# Side-chain swaps in a minibinder for a class II aldolase/adducin domain protein

The target is a class II aldolase/adducin N-terminal domain-containing protein from the Acetobacteraceae.

Its sequence, possibly one domain of the full protein, is: MTAPDSQNFDLIRLAEISRQLGQNKAFVQGGGGNTSVKDSNGKMWIKASGVELANVQAQDGFVCVDYTSICQKLATCKNESEYTNLIVSSIQSNGKEIKPLRPSIETGFHALLGLSVFHSHSVIANLLTCSHEGATIYSNLLPEAIWVDYASPGLPVTHSVMHNIQPERSHEQAAIFLLQNHGIIVAAATPDAAWQAHEDANKKIRDHFNLDKIDLALPPMMLADKEHLLFPDQAVYLSSNDLRTSKAGHETQQAYNYLRCTMDSLGLHPHYLPPDEADFLLNMEAEKYRQKVTKA

The starting design is a helical minibinder of 76 residues: MSKIDKIIEESFEALDEGEIDEQFLALLFIVLYHYSEMGAINKKQRKQLKKIAKKAKKKKGAEKALKFIERALKNS

Co-folded model of the target and the binder:
């Protein structure tokens, strides 16, 4: 029995690139962002929930799941409970775990897409996804990208990606998804190709807006509240006082401030989440935090 | 029986239904496409994929799903 050296090498490379992605606050704030790579045995290594991408290692911070089982059953999931159970039941363990890790809530669309998938909350891409003008601008700037209208995190956004997958794309081309009010997904054959596609897409957007330098340390112009949410992660860090005042909470607030200041400078109009969705997200994220703290 | 062989078997069963569930069929074919991208489809399995594609061509309502299996056949 021979261990697949190419599979181990891809996971090592994924971890290295994931740390580069996670160290860039323009792309990843707090526990946001997730990356994955598939092997030839139906397994996928996906960033664990609650772990920062900047800290992942090949042997730590990823969860192995049976992605083929997820793909087979995803269309029949009717609610978040069934989706969560599907993801948890897909976990593959080779040993005795002292600390349980859960795959990212976004495992579903990683499973559906190419062999390596990167998802970030790039403030550069979100100049498009969080503005009213973005849906028109992207079609000229990134004609290869797929725009996905806003859907709630978890099963809804997973189903939205599922319904937008385009089978005509060649093996060599990266898939790019722009998720309204959320972020960017790239999928490619290798971690290096996914990273390159992520860099290229962000460079095109940055060049279009003539953004030479991304400075998240700009003074706050506005404070986010439930009526001024541009993206779901704001609800995570507004859901409790501990999260709001954390380092991750400050990083998320800086991303919001950057978007608002830059949109104002560029004449872009913010596209906020509706109040009902903001309330739903805040309640959902507060419950997730309570469950996480009580398990610790 | 391998996971690929099980997915192939399920693909034939899904195509034998009187009314096609295209979304479910597409998901099965997406998995086969992923395995093909990785070079994990052997000769016998490739023959089965060709049979699946022929069967899907004849089925009304399988047009989107068919494109995934056709892509899988191109990549090996």
């Amino acid at each position: 029995m021979t261990a697949p050296d190419s599979q181990n090498f891809d996971l090592i490379r994924l971890a290295e690139i994931s740390r580069q992605l996670g160290q860039n606050k323009a792309f990843v704030q707090g526990g946001g962002g997730n990356t994955s790579v598939k092997d030839s045995n139906g397994k996928m290594w996906i960033k664990a929930s609650g772990v920062e991408l900047a800290n992942v290692q090949a042997q730590d911070g990823f969860v192995c799941v049976d992605y083929t089982s997820i793909c087979q059953k995803l269309a029949t999931c009717k609610n978040e409970s069934e989706y969560t159970n599907l993801i948890v039941s897909s976990i593959q363990s080779n040993g005795k775990e002292i600390k349980p890790l859960r795959p990212s809530i976004e495992t579903g669309f990683h499973a559906l897409l190419g062999l390596s998938v990167f998802h970030s909350h790039s403030v550069i891409a979100n100049l498009l996804t969080c503005s009213h003008e973005g849906a028109t601008i992207y079609s000229n700037l990134l004609p290869e990208a797929i725009w996905v209208d806003y859907a709630s995190p978890g099963l809804p956004v997973t189903h939205s990606v599922m319904h937008n997958i385009q089978p005509e794309r060649s093996h060599e081309q990266a898939a790019i998804f722009l998720l309204q009010n959320h972020g960017i997904i790239v999928a490619a054959a290798t971690p290096d190709a996914a990273w390159q596609a992520h860099e290229d897409a962000n460079k095109k957007i940055r060049d279009h807006f003539n953004l030479d330098k991304i400075d998240l340390a700009l003074p706050p112009m506005m404070l986010a509240d439930k009526e001024h949410l541009l993206f779901p992660d704001q609800a995570v860090y507004l859901s409790s006082n501990d999260l709001r005042t954390s380092k991750a909470g400050h990083e998320t607030q800086q991303a919001y401030n950057y978007l608002r200041c830059t949109m104002d400078s560029l004449g872009l109009h913010p596209h906020y989440l509706p109040p009902d969705e903001a309330d739903f997200l805040l309640n959902m994220e507060a419950e997730k935090y309570r469950q996480k703290v009580t398990k610790a | 029986m391998s996971k690929i062989d099980k997915i192939i078997e399920e693909s034939f069963e899904a195509l034998d239904e009187g009314e096609i569930d295209e979304q479910f069929l597409a998901l099965l074919f997406i998995v086969l496409y992923h395995y093909s991208e990785m070079g994990a489809i052997n000769k016998k399995q490739r023959k089965q994929l060709k049979k699946i594609a022929k069967k899907a061509k004849k089925k009304k309502g399988a047009e989107k799903a068919l494109k995934f299996i056709e892509r899988a056949l191109k990549n090996s």

The site on the target includes a helix carrying Thr68, Cys71 and Gln72, a strand-and-loop patch around Ser40 and Leu115, and a stretch from Met162 to Glu172. The binder lays its second helix across this surface, with support from its first and fourth. Every structure and binding effect here is computed, not measured. Each variant is built on the running best, initially the starting design, and compared with it.

Variant 1. Should the binder carry Tyr35Leu and Met38Glu, its affinity is predicted to fall. Both sit on the second helix, where Tyr35 rests against the target's Ser40 and Thr68 and hydrogen-bonds to its Gly42 backbone, while Met38 covers the target's Asp39, Ser40 and Leu115. The variant cannot be placed reliably on the target, and this pair alone cannot show which swap is responsible.

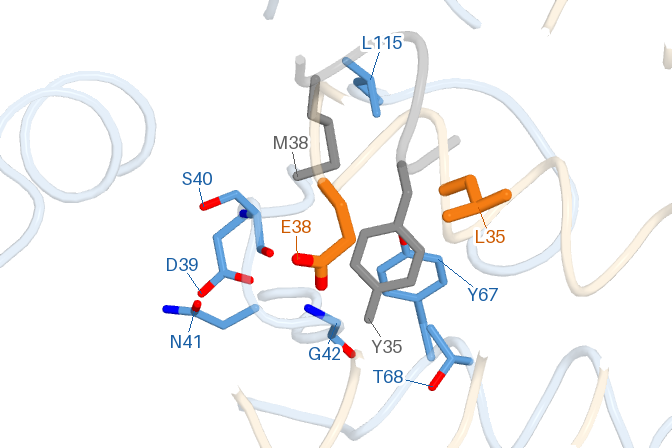
Tyr35Leu and Met38Glu overlaid on the earlier pose near target Asp39, Ser40 and Thr68, with old side chains gray, new ones orange and target residues blue. These views use one predicted model apiece and draw its polar contacts as dashes; a bond that most other predictions lack is treated as absent in the text.

Variant 2. The His34Ala variant's predicted affinity decreases. The binder's His34 nestles among the target's Lys38, Tyr67, Leu113 and Leu115 and hydrogen-bonds to the Leu113 backbone. Alanine offers neither the ring nor that bond, which probably explains why no convincing complex emerges.

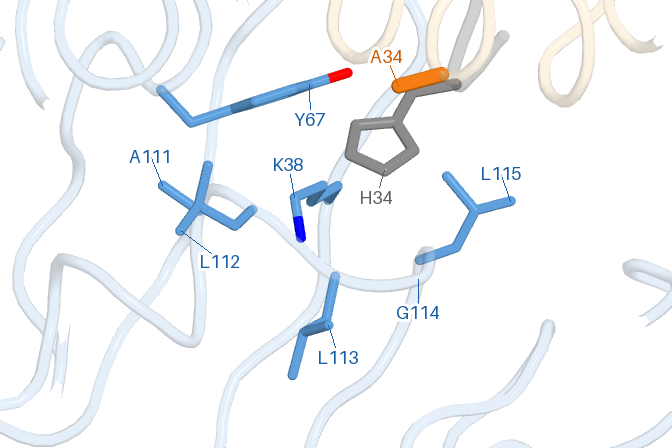
His34Ala among target Lys38, Tyr67, Leu113 and Leu115.

Variant 3. The form with Leu27Ile and Tyr35Thr is expected to grip the target less tightly. Leu27, also on the binder's second helix, lies against the target's Cys71 and Met162. Both replacements branch close to the backbone, which may suit a helix poorly, but the bound arrangement is too uncertain to separate their effects.

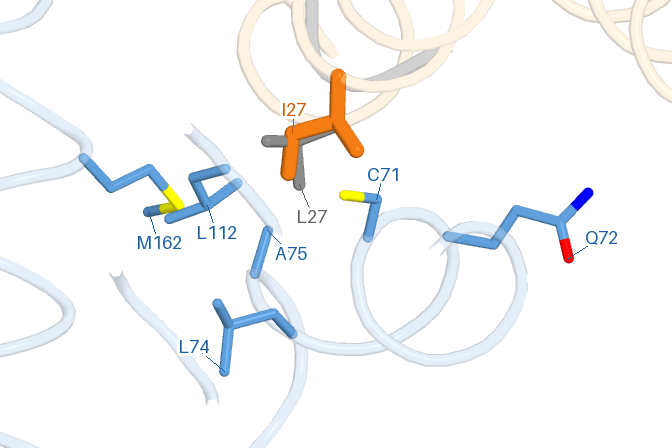
Leu27Ile beside target Cys71, Leu74 and Met162.

Variant 4. With Glu10Gly and Lys67Ala, affinity is expected to drop. The swaps remove a hydrogen bond from the binder's first helix to the target's Gln72 and a salt bridge from its fourth to the target's Glu168. Glycine can also loosen a helix. Any of these could account for the lack of a clear binding position.

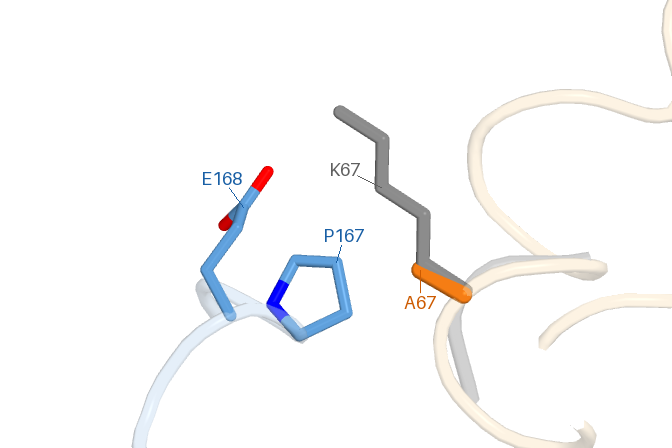
Lys67Ala overlaid on the earlier pose beside target Pro167 and Glu168.

Variant 5. For the Glu10Asp and Tyr35Lys variant, computed affinity decreases. Aspartate has less reach toward the target's Gln72, and lysine puts a flexible, charged chain where a ring meets the target's Ser40 and Thr68. Either could hurt, and there is no dependable structure to say which.

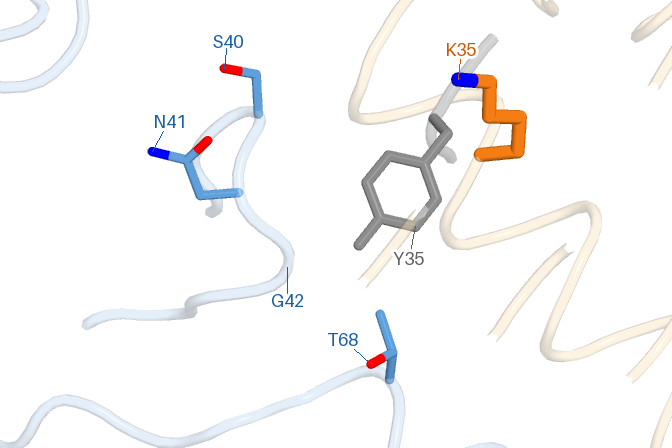
Tyr35Lys overlaid on the earlier pose near target Ser40, Gly42 and Thr68.

Variant 6. The Phe68Met form is predicted to hold the target less tightly. On the binder's fourth helix, Phe68 presses against the target's Ile165 and Pro167. Methionine is also nonpolar yet yields no trustworthy fit, suggesting that the ring's shape and rigidity matter.

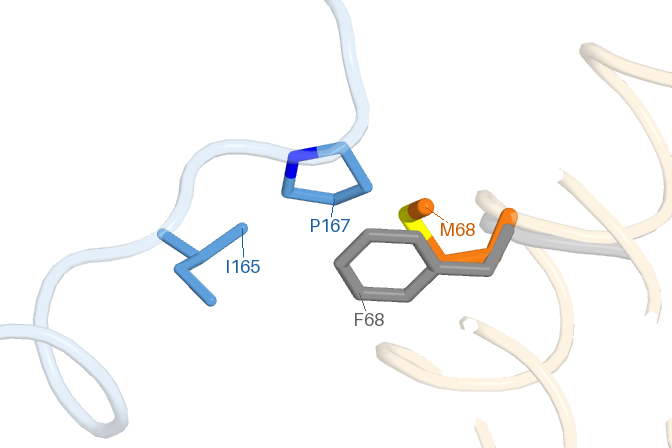
Phe68Met overlaid on the earlier pose beside target Ile165 and Pro167.

Variant 7. Should the binder carry Tyr35Arg, its modelled affinity falls. Tyrosine's contacts with the target's Ser40, Gly42 and Thr68 give way to an uncertain placement. A long, charged side chain seems ill suited to this spot, perhaps because it must shed water to fit.

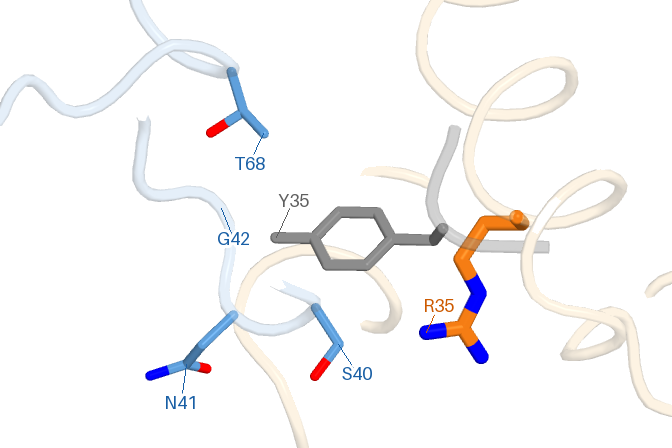
Tyr35Arg near target Ser40, Asn41, Gly42 and Thr68.

Variant 8. The Tyr35Leu variant's predicted affinity increases sharply, making it the running best. Leucine gives up tyrosine's hydrogen bond and only grazes the target's Ser40, Gly42 and Tyr67, so the contacts do not explain the gain. The spot may prefer a wholly nonpolar side chain. This also implicates Met38Glu in variant 1, plausibly because it sets a negative charge beside the target's Asp39.

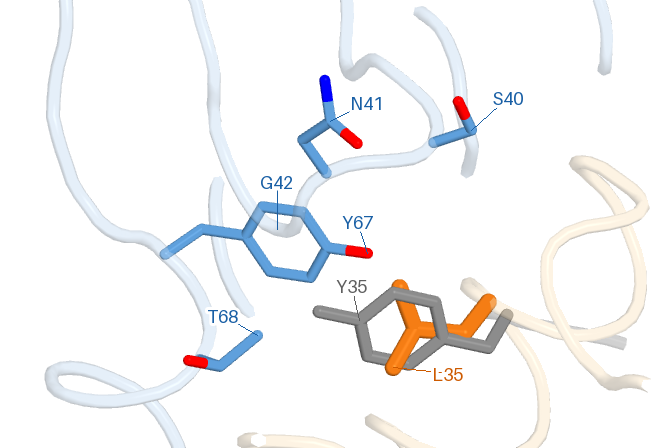
Tyr35Leu near target Ser40, Gly42 and Tyr67.

Variant 9. The form with Leu35Phe and Glu37Gln is predicted to grip more tightly, and both swaps carry forward. Phenylalanine sits against the target's Ser40, Asn41, Gly42 and Thr68, restoring a ring without tyrosine's hydroxyl. Glutamine settles onto the target's Leu115, which glutamate only brushes. Either may help, even as the binder's Leu27 and His34 give up some contacts.

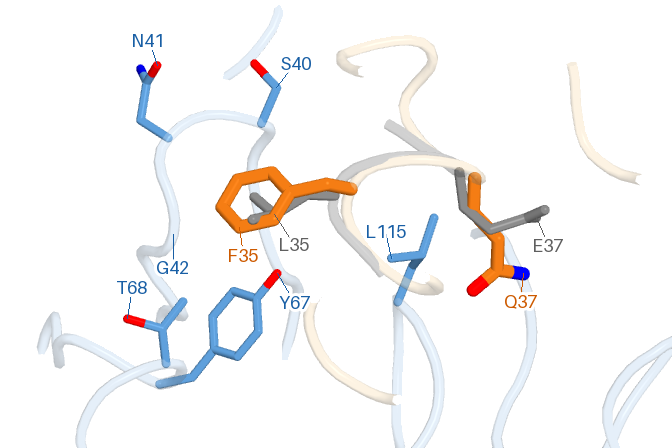
Leu35Phe and Glu37Gln with target Ser40, Asn41, Thr68 and Leu115.

Variant 10. With Phe24Lys, affinity is expected to hold roughly steady, so the running best stands. Phe24, early in the binder's second helix, by now only skims the target's Gln72, and lysine finds no lasting partner. The ring apparently contributes little.

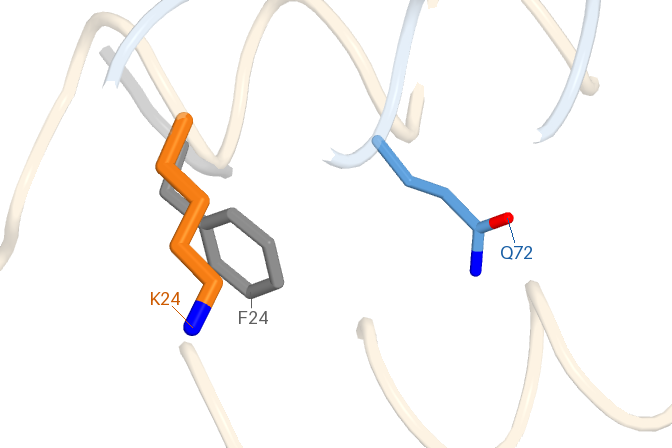
Phe24Lys beside target Gln72.

Variant 11. The Gln23Asp variant's computed affinity increases, and it becomes the running best. Aspartate keeps this second-helix position against the target's Met162 and adds a hydrogen bond to its His163. A carboxylate is a good partner for histidine, so that bond is a likely contributor. The binder's Tyr33 also gains a hydrogen bond to the target's Glu168.

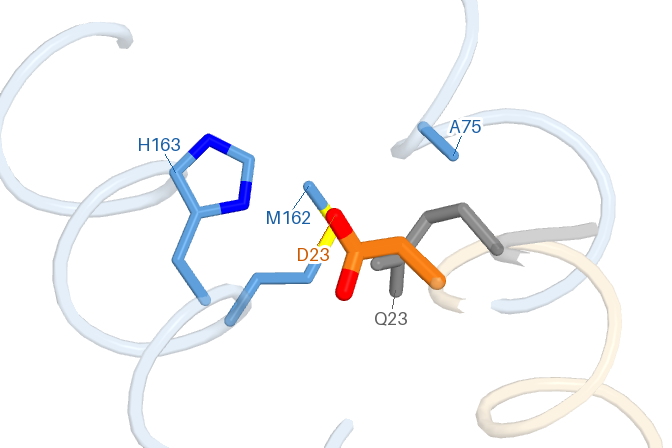
Gln23Asp with target Ala75, Met162 and His163.

Variant 12. The form with Lys6Glu and Phe24Lys is expected to grip more tightly, and both swaps are kept. On the binder's first helix, Lys6 has no stable target contact, whereas Glu6 hydrogen-bonds to the target's Gln72. Binder position 24 only grazes the target's Gln72 and Ala75 with either residue. Since Phe24Lys alone changes little in variant 10, Lys6Glu probably supplies the gain, despite the loss of the bond from binder Tyr33 to target Glu168.

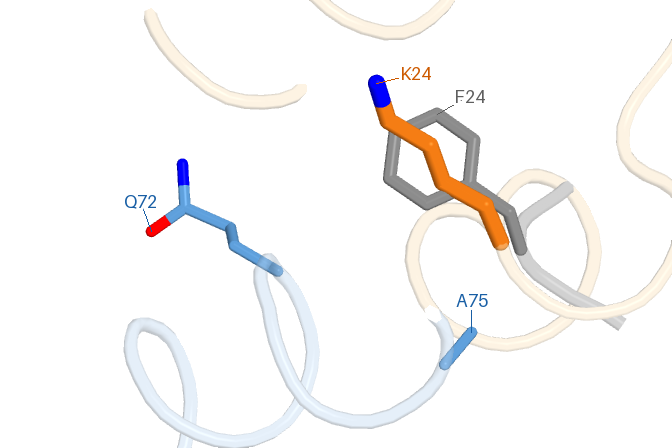
Phe24Lys beside target Gln72 and Ala75.

Variant 13. Should the binder carry Leu27Arg, its affinity is predicted to fall steeply. Leucine occupies a nonpolar patch formed by the target's Cys71, Leu74 and Met162. Arginine would probably bury a bulky, charged group there, and no credible complex results.

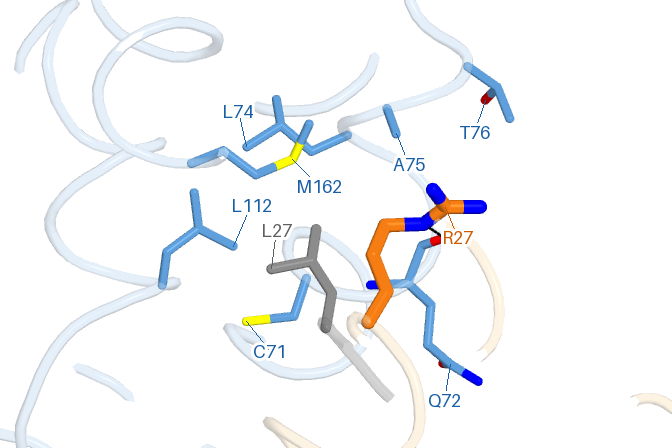
Leu27Arg among target Cys71, Leu74 and Met162.

Variant 14. The Glu10Arg and Ile30Gly variant's predicted affinity is about the same, and neither swap is kept. Arginine trades a hydrogen bond to the target's Gln72 for a glancing touch, while glycine drops the second helix's contact at this position with the target's His171. The contacts do not explain why these losses cost so little.

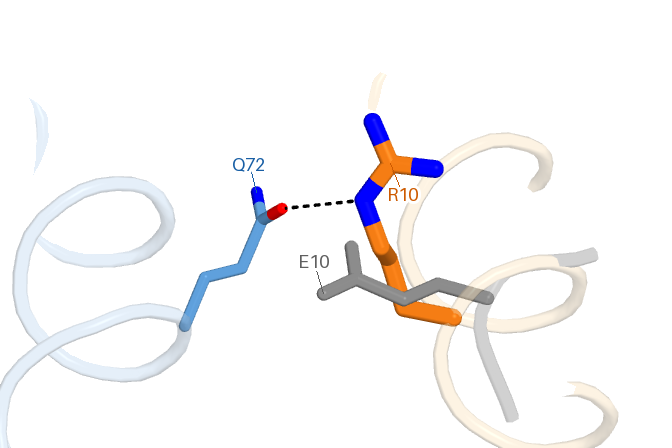
Glu10Arg beside target Gln72.

Variant 15. The form with Asp21Gly and Leu28His is modelled to grip less tightly, leaving the running best in place. Glycine removes a binder loop's faint contact with the target's Thr76. Histidine lies against the target's Gln72 as leucine does, but the binder's Glu6 and Ile7 lose their hold on that residue. Disruption there may be the cause, though neither swap is tested alone.

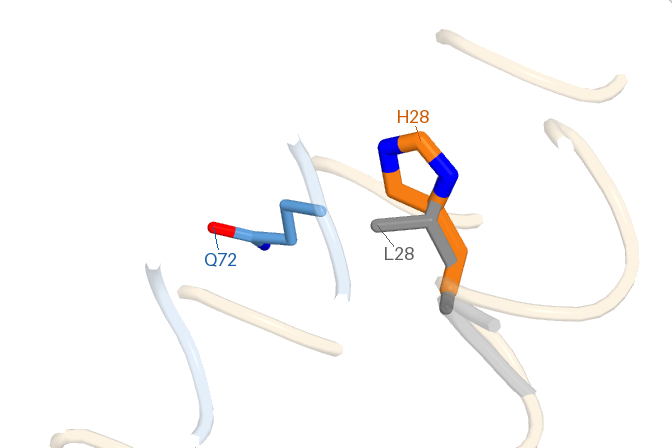
Leu28His beside target Gln72.

The best design overall is variant 12, which differs from the start by Lys6Glu, Gln23Asp, Phe24Lys, Tyr35Phe and Glu37Gln. It is predicted to bind far better than the start, with a confidently modelled interface.

Its sequence is: MSKIDEIIEESFEALDEGEIDEDKLALLFIVLYHFSQMGAINKKQRKQLKKIAKKAKKKKGAEKALKFIERALKNS

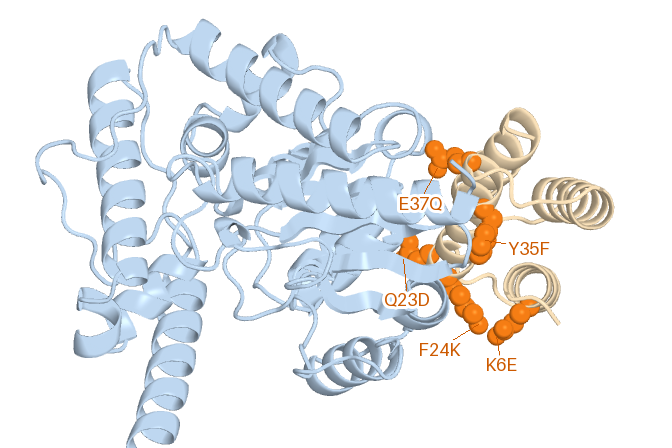
The final complex, with the target pale blue, the binder pale orange and side chains that differ from the start as orange spheres.

The predictions favor an interface carried by the binder's second helix. They prefer leucine at 27 against the target's Cys71, Leu74 and Met162, histidine at 34 reaching its Leu113 backbone, and methionine at 38 over its Asp39 and Leu115. Binder position 35 does best when nonpolar, as leucine or, better still, as phenylalanine together with glutamine at 37. On the fourth helix, an aromatic ring at 68 suits the target's Ile165 and Pro167.

Around that core, the predictions favor acidic hydrogen-bond partners: aspartate at binder position 23 for the target's His163, and probably glutamate at 6 for its Gln72. Binder position 24 looks tolerant, as do 10 and 30 when changed together in the final design. The swaps to avoid are arginine at 27 above all, arginine at 35, glutamate at 38, and those that remove the rings at 34 or 68.